Q: The target is a DUF4878 domain-containing protein from Sphingomonas sp. SORGH_AS_0879, and the binder is a 67-residue minibinder. How does the starting design sit?
Target sequence: MNRFVILAIGCVSVGACSKTEKPEDVARAFIVDNAAGRGAEVLERIDPAVRPLAGMMVAAAPKTATSGPPPHGGIKTVEVLDTKTVDPDYAIVETVSHFGDGTEVSRTAKLRRVDGKWYITM
Starting binder sequence: SDEDIEKIIEPAAKMYKELLKKGLFEEAEFFVDLIELLIDPMPEEVRERMRKALEEEKKKEKKKGKK

Backbone model:
């Protein structure tokens, strides 16, 4: 049986009252949405306190990035290498993004929990 | 093309410059981190030009404070 990376995805039909996505799930979705040019979904995952800063750049990037196919052959997978919860409301997630053309990019994402939800933040 | 690259870089450099002029340094640092995440799927040339543009704005703002 293969090691199931998928276990890291699903997470969370536990307890009906608590619908907390994990910080690594949010980071992965952010990266995937950004590579796909889904500006609205990207913006929704950014901490509301800093979202106005992001809005102008996110809106500009889809218009200027390309009218053609996704760069680097698009995203294939986002691998989560590590998640550290620095305190109950702040997490650091280390990722590697694997693109269709074989390109790999390592990034550290910082997330803050606001009202029980994790967002990309400072 | 160079024109397409400038359409991405100009808005970012303008925003960064405005944040530095207003003394919003923590927001400026976040903006740089966010830009890095957003440009990761882009060609290396675009990423390098973006980084240079932001660094130049930071240097200009420091020198402007001396006048």

A: Mostly through its second helix. Binder F30, F31, L34, I35 and L38 lie against a nonpolar helical patch of the target that includes L53, A54 and M57. Further along, binder E36 and D40 form salt bridges with target R107. Binder L37 touches target F30 and R107, and P41 and M42 reach target H72 from the loop. On the first helix, A12 touches target M57 and L19 touches L53. The structures are computed, and every ranking below comes from a model's score of the interface, not from a binding measurement.

Q: The first candidate carries K7F and M42I. K7 has no steady target contact; M42 gives a backbone H-bond to target H72. What happens?

A: It ranks lower than the starting design, which remains the best design so far. The model finds no dependable placement for either new side chain. The contacts don't explain the drop, since a backbone H-bond need not depend on the side chain.

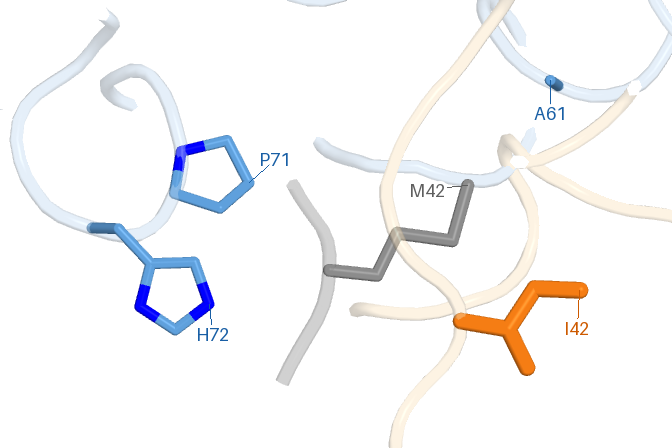
M42I in close-up, laid onto the earlier design's pose, with the old side chain gray, the new one orange and target A61, P71 and H72 blue. Dashes in these pictures mark polar contacts in a single prediction; the description keeps to bonds found in a majority of the models.

Q: Next, K7R, E36R, L37K and D40G go together. E36 and D40 both pair with target R107, and L37 touches target F30 and R107 while its backbone H-bonds to N34. How does this candidate fare?

A: The predicted effect is strongly negative, so the starting design is kept. None of the four is placed with confidence. A likely reason is charge: E36R and D40G remove both acids facing target R107, and R36 adds a like charge there.

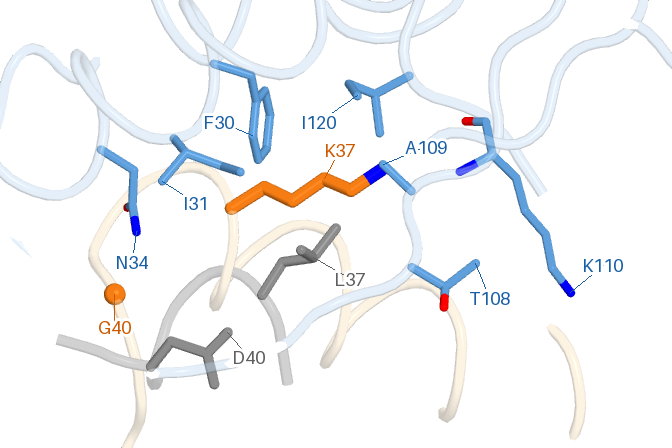
L37K and D40G, laid onto the earlier design's pose, near target F30, I31, N34, T108, A109, K110 and I120.

Q: What about K7R, F30L, L37T and M42E? Binder F30 sits against target V50, L53, T121 and M122; L37 and M42 have the contacts already described.

A: This candidate is inferior by the score, and nothing is carried forward. Its new contacts can't be read reliably. Perhaps T37, shorter and more polar than leucine, suits the nonpolar side of target F30 less well, but the substitutions aren't separated.

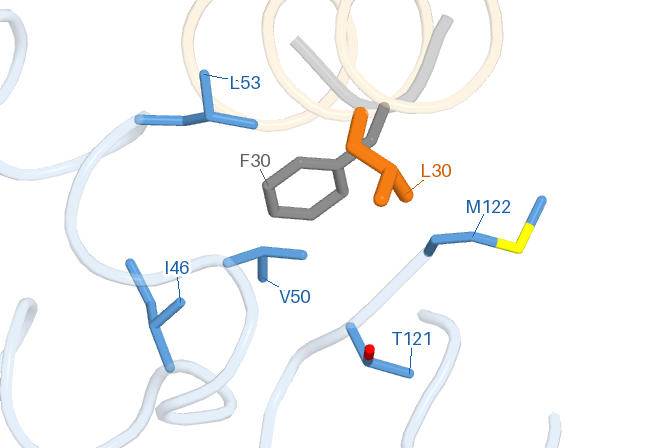
F30L, laid onto the earlier design's pose, with target I46, V50, L53, T121 and M122.

Q: Now L38F with P41Y. L38 rests against target M57 and V58 and gives a backbone H-bond to N34; P41 touches target A35 and F99 and gives one to H72.

A: Together they are predicted to be deleterious, and the starting design still leads. The modelled pose is too uncertain to name new contacts. Both new side chains are larger, so crowding is a possible cause.

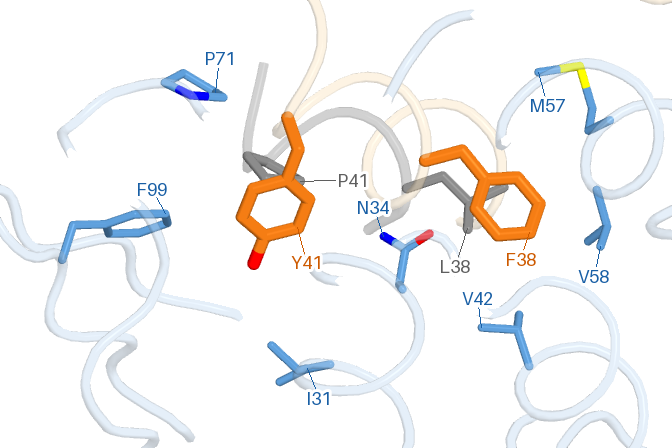
L38F and P41Y beside target I31, N34, V42, M57, V58, P71 and F99.

Q: And L34F with L38G? L34 touches target A54, and L38 is the same leucine as before.

A: The pair ranks lower, leaving the best design so far unchanged. Neither residue gets a trustworthy position. Glycine has no side chain to offer target M57 and V58, which may contribute.

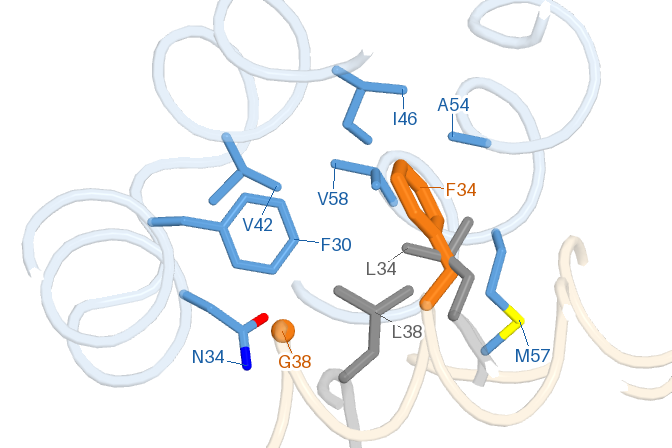
L34F and L38G, laid onto the earlier design's pose, with target F30, N34, V42, I46, A54, M57 and V58.

Q: L19E, F30A, L38E and P41N come next. L19 touches target L53, and F30, L38 and P41 have the contacts given above.

A: This candidate is far inferior by the score and is set aside. No contacts can be assigned with confidence. Two glutamates replace leucines that face nonpolar target residues, a plausible reason for the large drop.

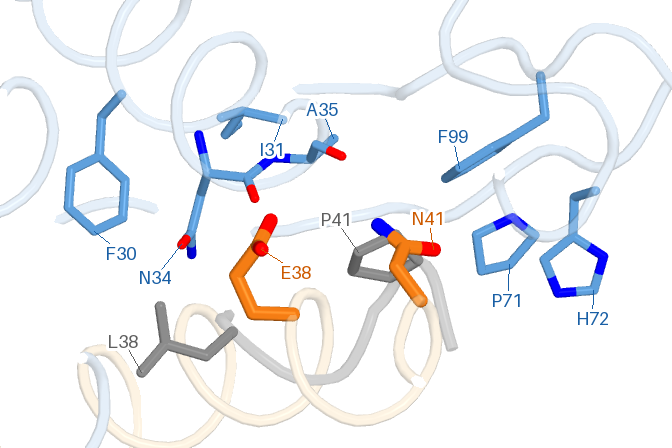
L38E and P41N close to target F30, I31, N34, A35, P71, H72 and F99.

Q: Then E27V, F31I, E36Y and P41L. E27 touches target L53, F31 touches M57, E36 pairs with R107, and P41 sits by A35 and F99.

A: The predicted effect is negative, so all four are dropped. Again the model commits to no clear arrangement. Y36 is uncharged and can't replace the salt bridge to target R107, which may be part of the cost.

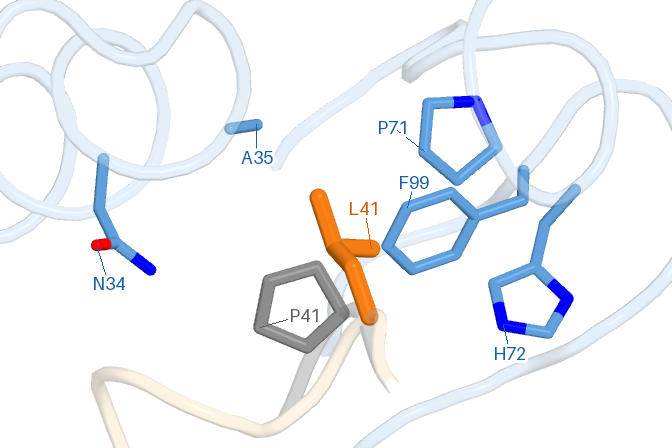
P41L with target N34, A35, P71, H72 and F99.

Q: Does a gentler change at E36 help? This candidate has E36D, along with K7D, I35R and P41A. I35 rests against target M57.

A: It ranks lower too, and the starting design stays in place. The new side chains have no reliable placement. D36 keeps the negative charge, so the likelier suspect is I35R, which puts a positive charge where a nonpolar side chain met target M57.

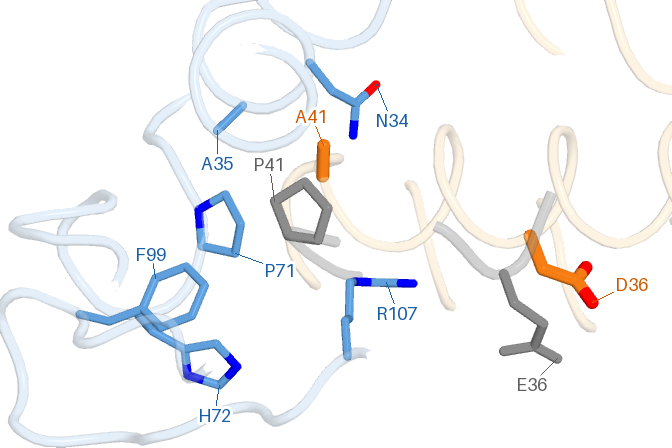
P41A and E36D with target N34, A35, P71, H72, F99 and R107.

Q: D4E, E36K, P41A and M42Y follow. D4 only grazes target T64; the other three positions are familiar.

A: Overall they are predicted to be neutral, so the starting design is retained. Y42 now lies against target A61 and A65, and A41 keeps A35 but loses the H-bond to H72. K36 still touches R107 without a salt bridge. Y42's added nonpolar contact may offset that lost charge pairing.

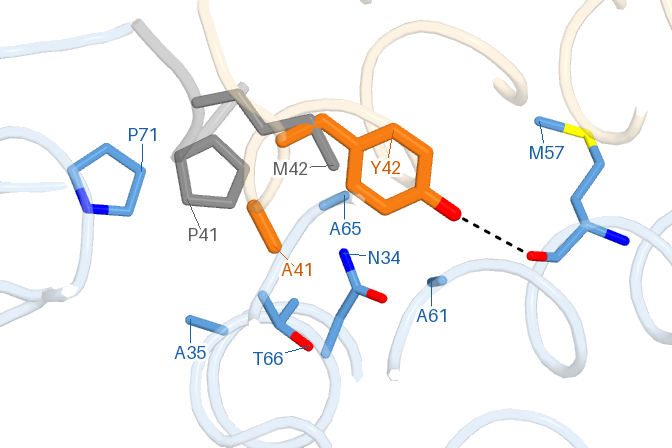
P41A and M42Y with target N34, A35, M57, A61, A65, T66 and P71.

Q: What do K7D, E27F, E36Q and R47M do? E27 touches target L53, E36 pairs with R107, and R47 lies only loosely near H72.

A: There is no meaningful change in rank, and the starting design is kept. F27 touches target M122 as well as L53, while Q36 has a backbone H-bond to R107 in place of the salt bridge. The pose also shifts, so gains and losses may simply balance.

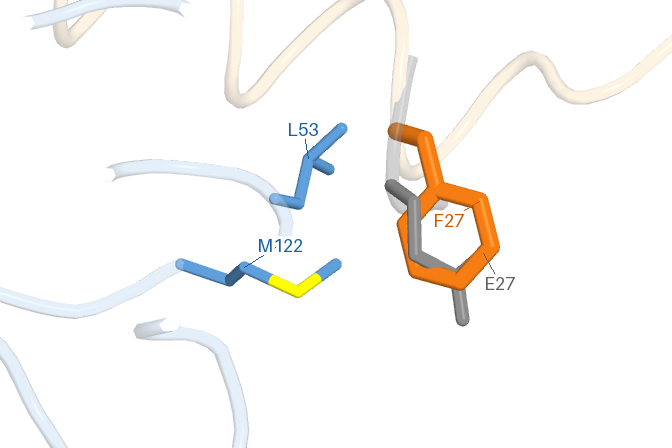
E27F beside target L53 and M122.

Q: Now just two, F30H and M42Y. F30 sits against target V50, L53, T121 and M122, and M42 has its backbone H-bond to H72.

A: This candidate ranks far higher and becomes the best design so far, with H30 and Y42 carried forward. H30 now touches target K110 and M122. Y42's side chain H-bonds to the backbone of M57 and rests against A61. Tyrosine can offer both a ring and a hydroxyl here, a likely advantage, but the pose shifts and H30's share is unknown.

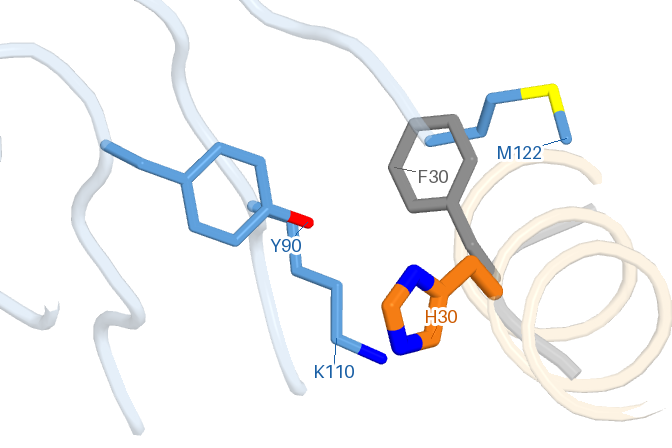
F30H, with the old binder laid onto the new pose, near target Y90, K110 and M122.

Q: On that new design, F31I and E36M are tried. F31 now touches target L53 and M122, and E36 still pairs with R107.

A: They are predicted to be strongly deleterious, and the H30/Y42 design stays. I31 keeps both of its contacts, but M36 has no steady one. Loss of the charge pairing with target R107 is the likelier explanation, though neither substitution is tested alone.

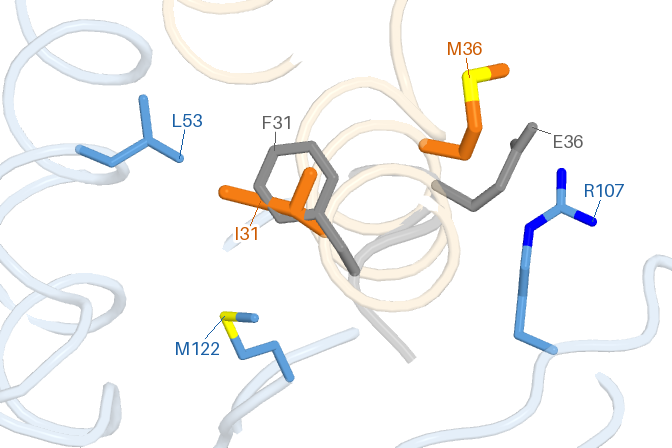
F31I and E36M with target L53, R107 and M122.

Q: L38Q and D40S? L38 lies against target A54 and M57, and D40 has a salt bridge with R107.

A: By the score this candidate is far inferior, so both are discarded. The model offers no firm contacts. Q38 puts a polar group among nonpolar neighbors and S40 gives up a charge, so lost matching of polarity is a reasonable inference.

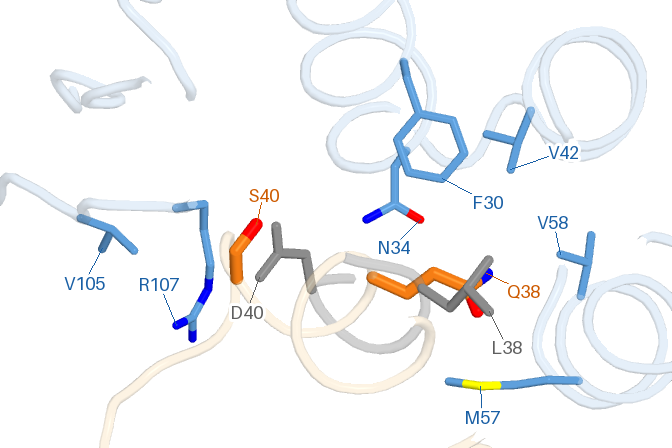
L38Q and D40S near target F30, N34, V42, M57, V58, V105 and R107.

Q: M15E, D33N, I35L and L37F come together. M15 touches target L53, D33 pairs with K110, I35 meets M57, and L37 touches I31, R107 and A109 with a backbone H-bond to N34.

A: The candidate ranks lower, and the H30/Y42 design holds. F37 adds contacts with target F30 and T108, and L35 keeps M57. N33 only brushes T108, losing the salt bridge. E15 still touches L53, but a charge against that nonpolar residue may be unfavorable.

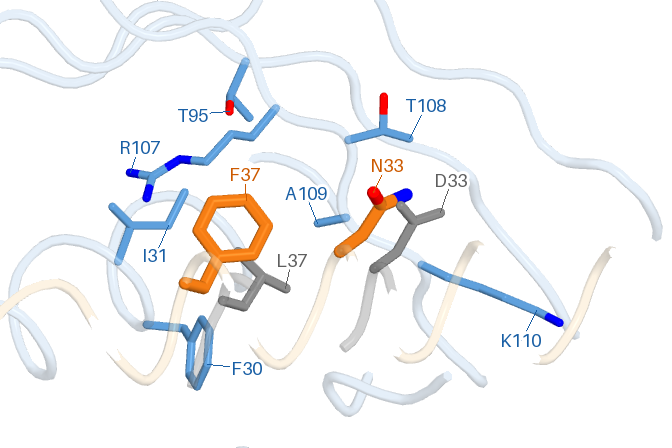
L37F and D33N with target F30, I31, T95, R107, T108, A109 and K110.

Q: And I8E, L38F, P43Y and R47K? I8 rests on target M57 and A60, L38 on A54 and M57, and P43 on T64; R47 is a like charge near R107.

A: The predicted effect is strongly negative, and none is kept. Their positions remain unresolved. E8 would bring a charge to a nonpolar spot, one possible cause among several.

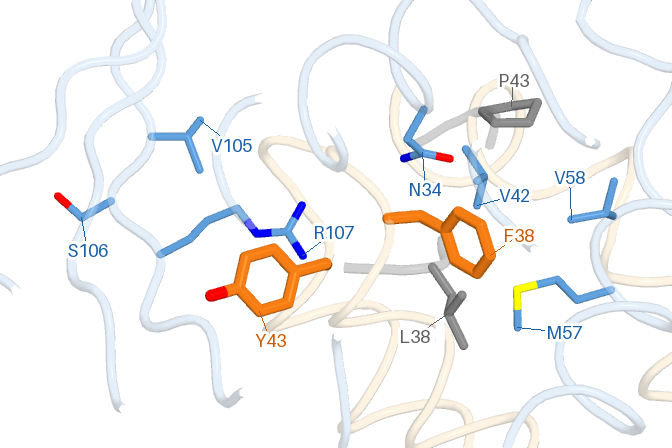
L38F and P43Y with target N34, V42, M57, V58, V105, S106 and R107.

Q: I35V, E36K, L37G and Y42L are next. Y42 has its side-chain H-bond to the M57 backbone and its contact with A61; I35, E36 and L37 are as before.

A: They are predicted to be deleterious as a set, so the H30/Y42 design remains. V35 keeps target M57, K36 touches R107 without a salt bridge, and G37 retains only the backbone H-bond to N34. L42 still meets A61, but leucine has no hydroxyl to replace the lost H-bond, a likely part of the cost.

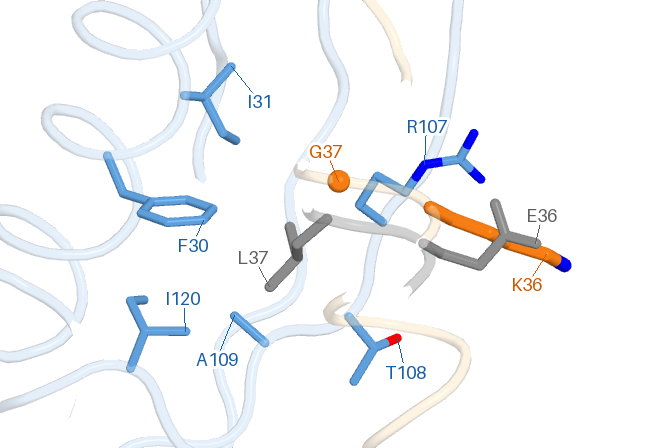
L37G and E36K with target F30, I31, R107, T108, A109 and I120.

Q: Finally, P11K, F31L, L37M and I39L. P11 touches target M56, F31 touches L53 and M122, L37 is as before, and I39 just grazes M57.

A: This candidate ranks higher, and all four substitutions are carried forward. K11 touches target L53 and M56, M37 adds F30 to its earlier contacts, and L39 now rests firmly on M57. L31 keeps M122 but gives up L53. More nonpolar contact along the second helix may explain the gain, though no substitution is isolated.

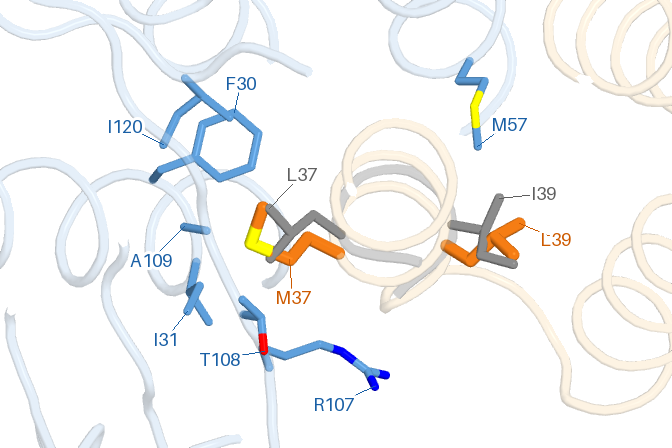
I39L and L37M with target F30, I31, M57, R107, T108, A109 and I120.

Q: So which design is best overall?

A: This last one, which ranks far higher than the start by the score. Whether it binds is unknown.
Best binder sequence: SDEDIEKIIEKAAKMYKELLKKGLFEEAEHLVDLIEMLLDPYPEEVRERMRKALEEEKKKEKKKGKK

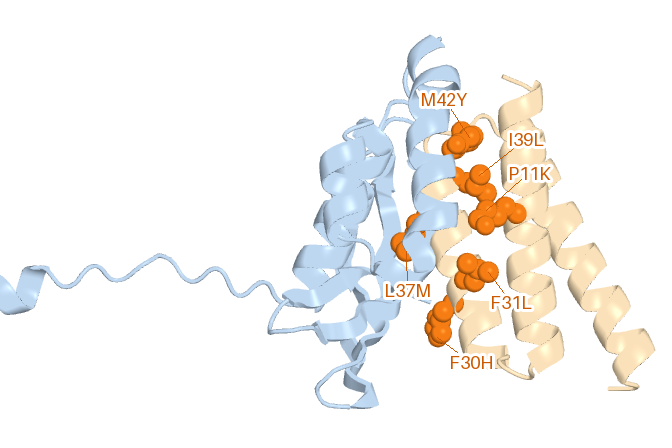
The whole final complex, with the target pale blue, the binder pale orange and the side chains that differ from the start shown as orange spheres.

Q: What does this target want from a binder?

A: The predictions favor a nonpolar second helix against target L53, A54, M57 and M122. L38 looks central: F, G, E and Q all appear there in lower-ranked candidates, though always with other substitutions. Position 37 favors a long nonpolar side chain; M is in the best design, while K, T, G and even F come in lower-ranked sets. At position 31, L is in the best design and I appears only in lower-ranked ones.

Facing target R107, the predictions favor acids at 36 and 40. E36 is the safest choice: Q is neutral in its one set, K is neutral once and lower once, and R, Y, M and D accompany drops. G and S at 40 both come with large drops.

At 42, Y is favored for its contact with A61 and its H-bond to the M57 backbone, though it needs the right surroundings, since one set containing it is only neutral. H30 accompanies the largest gain, but its own effect is unproven. Keeping P41 is prudent, as no replacement there has ranked higher.

What to avoid is charge against the nonpolar patch, as with E at 8, 15 or 38 and R at 35, and the loss of negative charge facing R107.